# Designing a minibinder against a GAF domain-containing protein

The target is a GAF domain-containing protein from the Alteromonas/Salinimonas group.

Target sequence: MLLTESTVDPFTTLTLALSRNTLSNNDKHVAICRCVKSVIPNASRVSLWKFNQDRTALDCLILQDDTDVIIPDNVVLNATSFPDYFEAILQNQWVVASDARNHAVTQCFNELYFEPNQIYSLLDYIFQDFFKAVGVICCEATGQPVEWTNQDIAALKRIAGITSMFFKE

Starting binder sequence: RPEYEEAFARLPEKSREMLSSQFTDFEAAVRAQGRPLSEIDRDYESVGRILRRAEEAGGPEAQSRALRQAREAYRRALAALN

Folding the sequences together gives this model.
């Protein structure tokens, strides 16, 4: 009998879900977002983004806030509008911005992204095809800033590693 | 798993770290299905051979191909058990 997801930890649950041939890509994206929300409670908003081939744009694949799941219609972030962020995420693989509106790397998002969406904190990690960036798992706090803990960062890194097992360039 | 352990030890550090983390989660998934790890021994042997061939060929391109092949072998094994 197939084990219930309630008997295993969230990381194992995600690995099993992503390994199933019967899940659609959207279902796999939902599984990733739900795993993040379950282990990073300060992330009130979770989204997945995909780099274009030359890593000059990010296309939003899915967004989950609270309980709503949205598959956006053509939401794109261009490196030309957000150069400090793209440089940092591609160079360092992650961005930890508890005070995102005043962070040197993420404050470029203030006018066009953070303010309209009430975002105050950002914790992002890339997922990759063995050192080639494929996309970003994005954790955000809305309404007020939060402090990302070492546990949050480690959890997101692990989820990005699991995601990287199943996504290709 | 001697072939696997020898080939794994010779990988660059970042590759070892990445594969080690992925192996941990892969093995946890196998156990969560009530399966002994011995059911994936053949897959470990296959990965070891892939990594060894890449080391013998040398260069970063051969290493990248081997890492991708190793990932695909694990994905197929887990899908078959799942």
């Amino acid at each position: 009998m197939l084990l219930t997801e309630s008997t295993v930890d969230p990381f194992t649950t995600l690995t099993l879900a992503l390994s199933r041939n019967t899940l659609s890509n959207n279902d796999k994206h939902v599984a990733i977002c739900r795993c993040v929300k379950s282990v990073i409670p300060n992330a009130s908003r979770v989204s997945l983004w995909k780099f274009n081939q030359d890593r000059t744009a990010l296309d939003c694949l899915i967004l989950q806030d609270d309980t709503d799941v949205i598959i956006p219609d053509n939401v794109v972030l261009n490196a030309t509008s957000f150069p400090d962020y793209f440089e940092a995420i591609l160079q360092n693989q992650w961005v930890v911005a508890s005070d995102a509106r005043n962070h040197a790397v993420t404050q470029c998002f203030n006018e066009l992204y953070f303010e309209p969406n009430q975002i105050y904190s950002l914790l992002d990690y890339i997922f990759q095809d063995f050192f080639k960036a494929v996309g970003v798992i994005c954790c955000e706090a809305t309404g007020q800033p939060v402090e990302w803990t070492n546990q949050d960062i480690a959890a997101l890194k692990r989820i990005a590693g699991i995601t990287s097992m199943f996504f290709k360039e | 798993r001697p072939e696997y352990e020898e080939a794994f030890a010779r990988l660059p550090e970042k590759s070892r770290e990445m594969l080690s983390s992925q192996f941990t989660d892969f093995e946890a998934a196998v156990r969560a299905q009530g399966r002994p790890l011995s059911e994936i021994d053949r897959d470990y042997e296959s990965v070891g051979r892939i990594l060894r061939r890449a080391e013998e060929a040398g260069g970063p391109e051969a290493q990248s191909r081997a890492l991708r092949q190793a990932r695909e072998a694990y994905r197929r094994a887990l899908a078959a058990l799942n």

All structures and effects on binding described here are computed, not measured.

## Helix 4 and the end of helix 2

Q: Binder L78, on helix 4, rests against target S19, while loop residue G34 has no lasting target contact. What does G34N/L78G do?

A: It is predicted to weaken binding greatly, and no reliable pose emerges. Glycine at 78 removes a packing side chain and may loosen the helix, though the loop swap could also contribute.

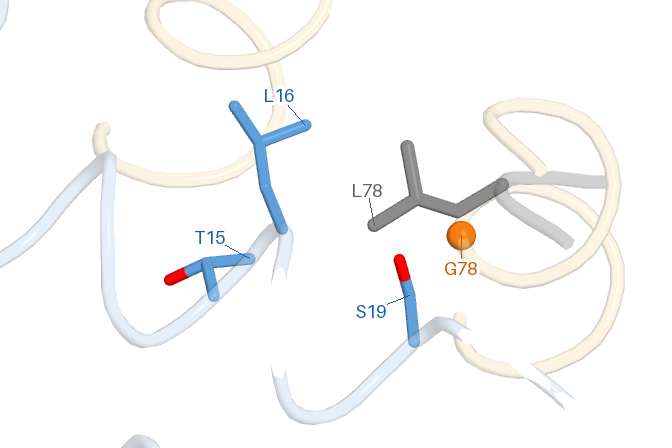
L78G near target T15, L16 and S19, with the old side chain in gray, the new in orange and target residues in blue. Dashes in these pictures mark polar contacts in a single prediction; the text goes by what most predictions agree on, which may be fewer bonds.

Q: Binder K14, on helix 2, touches target F131, R42 on helix 3 has no steady partner, and L78 meets target S19. How does K14E/R42E/L78I fare?

A: A large predicted gain makes this the best design so far. I78 reaches target T15 and F166 as well as S19, and E14 still touches F131. Binder Y74 gains target F166 and R75 hydrogen-bonds to the target M165 backbone, although Q33 loses its packing. Branched isoleucine may fit this partly hydrophobic patch better, but the charge reversals could share the credit.

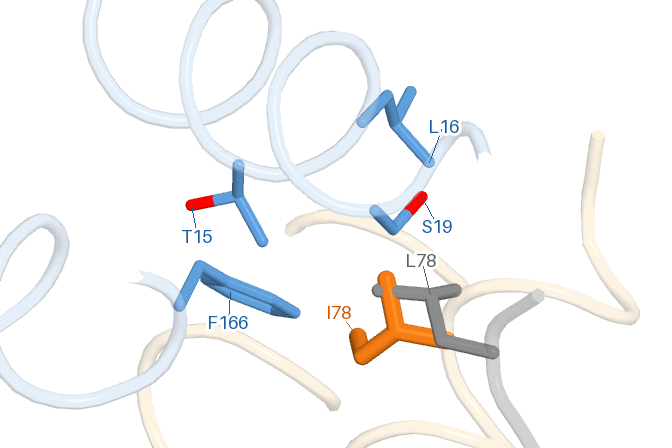
L78I beside target T15, L16, S19 and F166.

Q: Binder A32, on helix 2, sits against target V8, and L81 on helix 4 grazes target L16. What follows from A32F/L81I?

A: The modelled interaction gets much weaker, with no dependable placement of the binder. Phenylalanine may be too large for alanine's space, though its effect is not isolated.

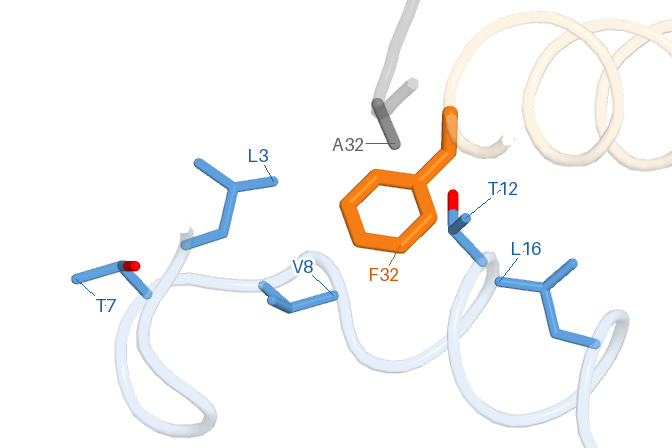
A32F near target V8, T12 and L16.

Q: On helix 4, binder R68 forms a salt bridge with target D129 and lies against F130, while L81 skims target L16. What about R68V/L81N?

A: The predicted loss is large. V68 keeps target F130 but cannot pair with D129, and N81 has no steady contact. Binder Y74 and I78 both lose target F166. These losses probably outweigh the packing gained along helix 2.

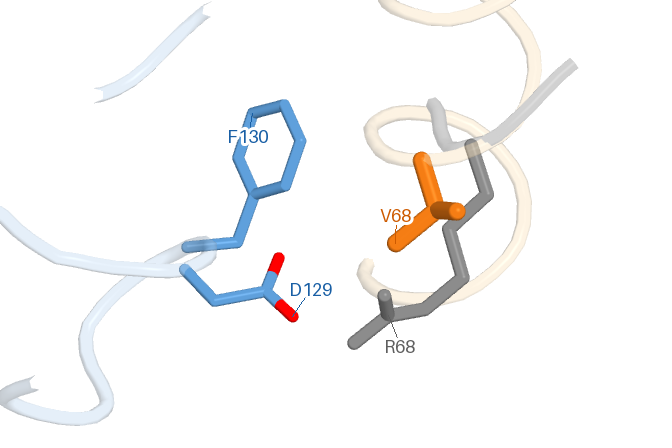
R68V beside target D129 and F130.

Q: Binder A28, on helix 2, brushes target T12. The terminal N82 hydrogen-bonds to target S19, R20 and the L16 backbone. What does A28Y/N82H change?

A: Predicted binding stays about the same, and the mutant is not kept. Y28 packs against target T12, and H82 preserves the hydrogen bonds while adding L16 packing. Binder I78 loses target T15, perhaps offsetting those additions.

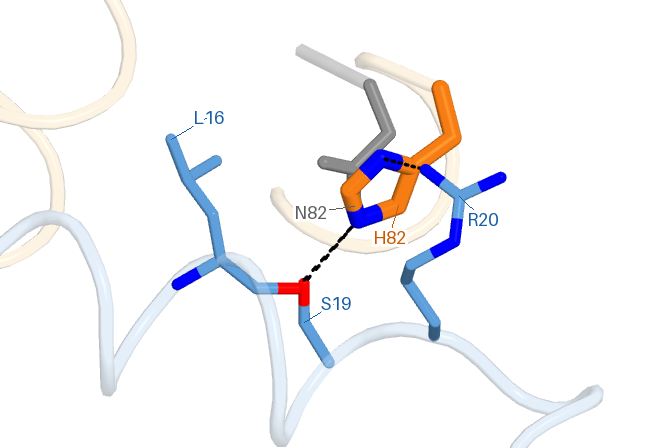
N82H with target L16, S19 and R20.

Q: On helix 4, binder L67 leans on target F130, and A79 just reaches target S19. How does L67A/A79S do?

A: It is predicted to destabilize the complex severely, leaving the pose uncertain. Alanine probably covers too little of the aromatic ring, and serine may make the helix less stable.

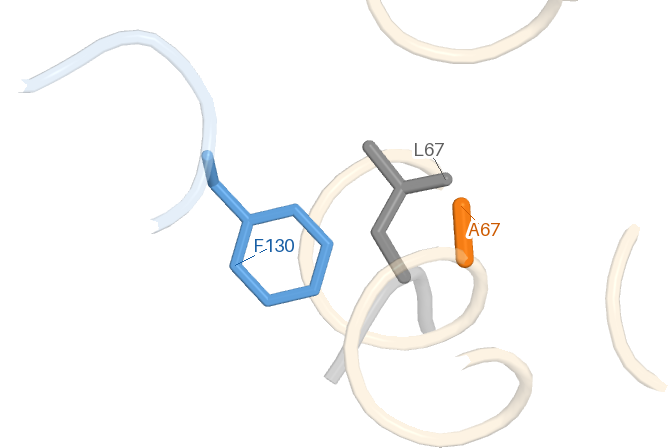
L67A laid onto the earlier design's pose, beside target F130.

## Helix 2 and the binder's C-terminal end

Q: On helix 2, binder E14 touches target F131, and D25 forms a salt bridge with target R158. What happens with E14I/D25Y?

A: The modelled interaction becomes far weaker. The pose shifts: Y25 meets target F11 and I162, while I14 leaves F131 and only grazes target Q93 and Q128. The bulky ring may push the binder out of position, though either swap could be responsible.

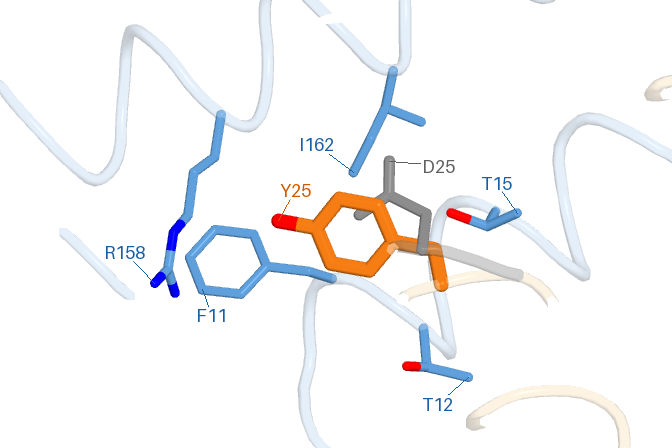
D25Y among target F11, R158 and I162.

Q: Binder R75, on helix 4, hydrogen-bonds to the target M165 backbone and lies along F166. Binder L81 lightly touches target L16. What does R75V/L81Y do?

A: It brings a large predicted loss, with no trustworthy pose. Valine lacks arginine's reach and side-chain hydrogen bonding, a plausible cause, but tyrosine might also crowd the interface.

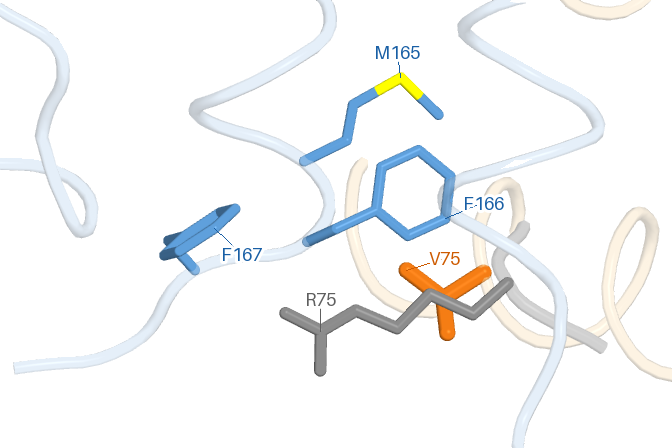
R75V near target M165, F166 and F167.

Q: Binder E14 touches target F131, I78 covers target T15, S19 and F166, and N82 bonds to target L16, S19 and R20. What comes of E14W/I78N/N82Y?

A: Binding is predicted to weaken sharply, and the binder cannot be placed reliably. Polar asparagine probably suits the F166 patch poorly, although the two new aromatic rings complicate the reading.

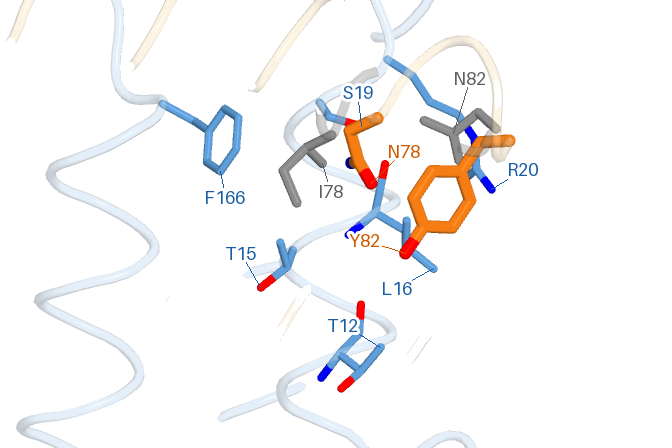
N82Y and I78N laid onto the earlier design's pose, near target T15, S19, R20 and F166.

Q: On helix 2, binder Q22 contacts target M165, and A29 contacts target L16. How does Q22L/A29L fare?

A: The pair is predicted to destabilize the complex greatly, and no convincing pose results. Both partners are hydrophobic, so the trouble may be shape, such as too little room at 29.

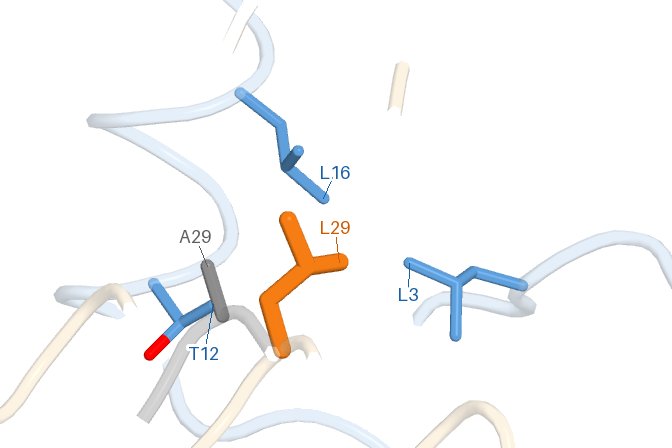
A29L beside target L3, T12 and L16.

Q: Binder D25 pairs with target R158, and N82 hydrogen-bonds to target L16, S19 and R20. What does D25I/N82Q do?

A: It is predicted to strengthen binding and becomes the best design so far. I25 trades the salt bridge for packing against target T15, I162 and M165. Q82 keeps the hydrogen bonds and adds packing against target L16. Binder A32 gains target T12 and I78 gains M165, while Y74 loses F166. Burying hydrophobic surface may repay the lost charge pair, but neither swap is tested alone.

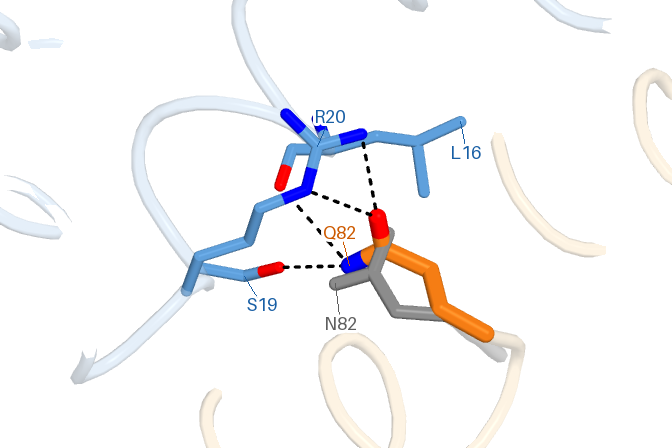
N82Q with target L16, S19 and R20.

Q: Binder I25 now sits among target T15, I162 and M165, with E14 still against target F131. What about E14L/I25M?

A: The predicted loss is large, and the pose is unresolved. Flexible methionine may fill this site less well than compact isoleucine, or removing the glutamate may be costly.

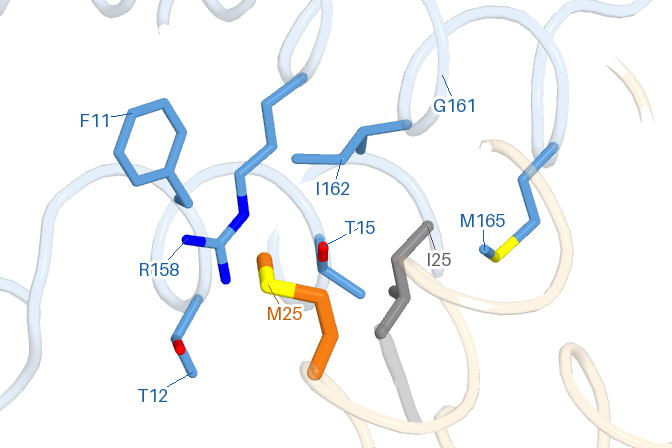
I25M among target T15, I162 and M165.

## Around target F130, F131 and L16

Q: Binder E14 and L67 touch target F131 and F130, respectively. What follows from E14N/L67Y?

A: The modelled interaction gets weaker. Both new residues keep those partners, and binder S64 gains target F130, but binder R68 and R71 lose it. The larger tyrosine may disturb how its neighbours gather around that ring.

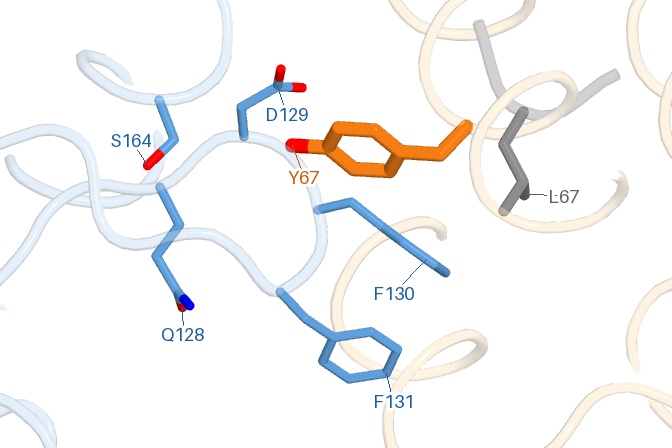
L67Y near target D129, F130 and F131.

Q: Binder E14 contacts target F131, while A29 now only skims target T12 and L16. How does E14D/A29Q do?

A: It is predicted to weaken binding greatly. D14 retains target F131, and Q29 hydrogen-bonds to the target T12 backbone while packing against T12 and T15. However, binder I25 loses target T15, and Q82 loses target L16. Like leucine before it, a larger residue at 29 may wedge the surfaces apart.

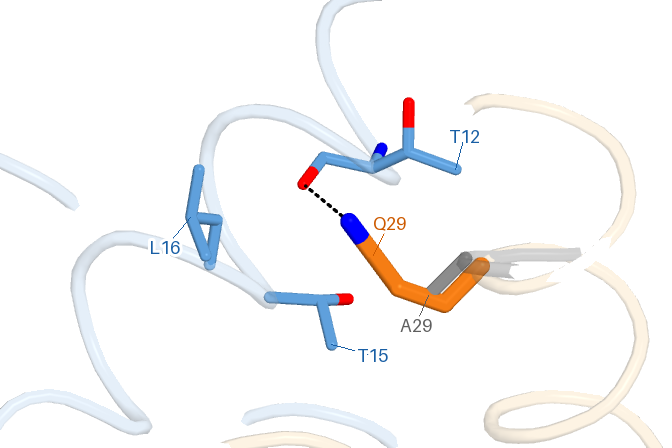
A29Q beside target T12, T15 and L16.

Q: Binder Q33, at the end of helix 2, brushes target V8 and L16, and E39 on helix 3 has no stable target contact. What does Q33M/E39L do?

A: It gives a predicted gain and is carried forward as the best design so far. M33 settles against target L16, L39 still has no steady partner, and binder R68 loses its salt bridge to target D129. Methionine's hydrophobic match with leucine is a likely reason, though an indirect effect of E39L remains possible.

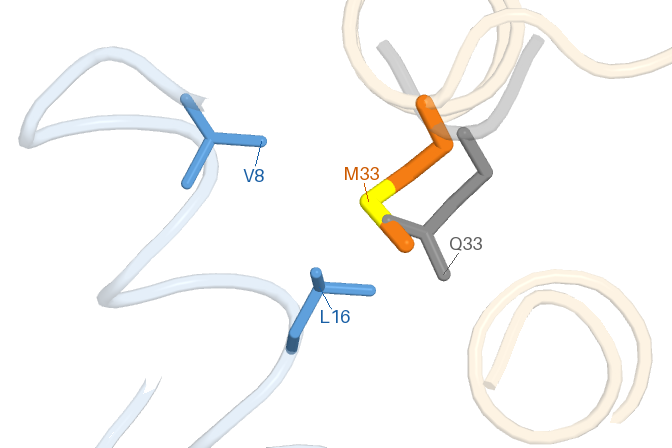
Q33M near target V8 and L16.

Q: Binder S15, on helix 2, grazes target F131. R71, on helix 4, forms a salt bridge with target D129 and touches F130. What happens with S15W/R71K?

A: The mutant is predicted to destabilize the complex. W15 packs against target F131, and K71 keeps both partners while adding target M165 and a hydrogen bond to the S164 backbone. Binder I78 loses target S19, but the contacts do not clearly explain the result.

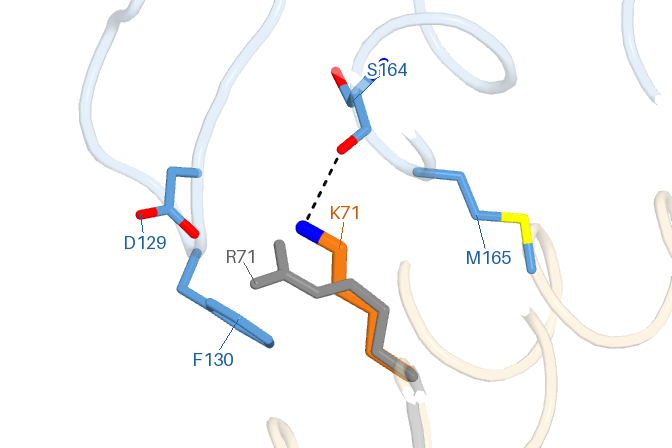
R71K with target D129, F130, S164 and M165.

Q: Binder E14 meets target F131, Q22 meets target M165, and E55 on helix 3 has no steady partner. How does E14D/Q22R/E55R fare?

A: The modelled interaction gets far weaker. Neither D14 nor R55 holds a target contact. R22 keeps target M165, which gains binder M18 and R71 but loses I25 and I78. That rearrangement, the lost F131 contact or the added positive charge could be responsible.

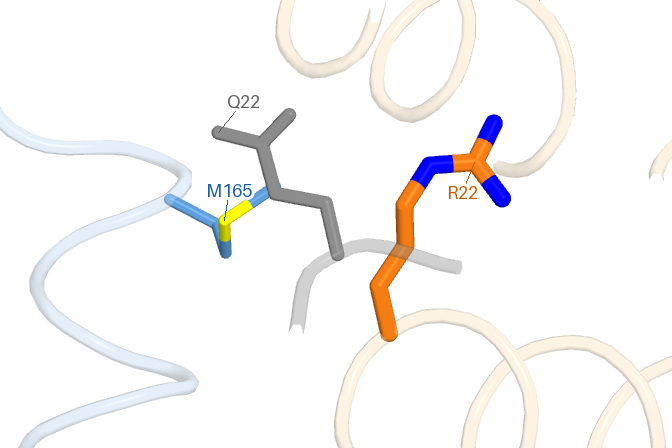
Q22R beside target M165.

Q: Binder E14 rests on target F131, and Q82 hydrogen-bonds to target S19, R20 and the L16 backbone. What does E14L/Q82L do?

A: A large predicted loss follows, without a credible pose. Leucine's side chain cannot make glutamine's hydrogen bonds, which may explain it, though E14L also appears in an earlier large loss.

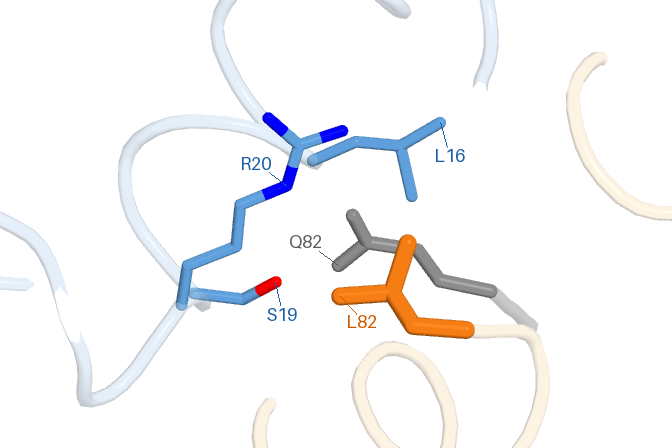
Q82L near target L16, S19 and R20.

## The whole interface

The best design overall carries K14E/D25I/Q33M/E39L/R42E/L78I/N82Q. It is predicted to bind far more strongly than the start, with a confidently modelled interface.

Final binder sequence: RPEYEEAFARLPEESREMLSSQFTIFEAAVRAMGRPLSLIDEDYESVGRILRRAEEAGGPEAQSRALRQAREAYRRAIAALQ

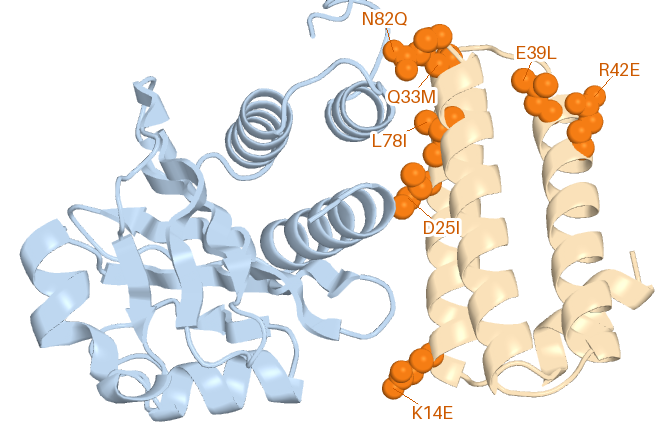
The final complex, with the target in pale blue, the binder in pale orange and side chains that differ from the start as orange spheres.

The predictions favor hydrophobic packing from binder helices 2 and 4: isoleucine at 25 against target T15, I162 and M165, isoleucine at 78 against target T15, S19, M165 and F166, and methionine at 33 against target L16. Binder M18 and L67 cover target F130, while Q22 and Y74 meet target M165.

They also favor polar anchors around that packing. Binder R71 pairs with target D129, R75 bonds to the target M165 backbone, and a hydrogen-bonding residue such as glutamine at 82 engages target L16, S19 and R20. Glutamate appears preferred at 14, beside target F131, although the contacts do not show why.

The predictions argue against enlarging binder A29 or A32, putting tyrosine at 25, shrinking or enlarging L67, shortening R68 or R75 to valine, or making 78 tiny or polar. Because every mutant combines swaps, these preferences for single positions remain inferences.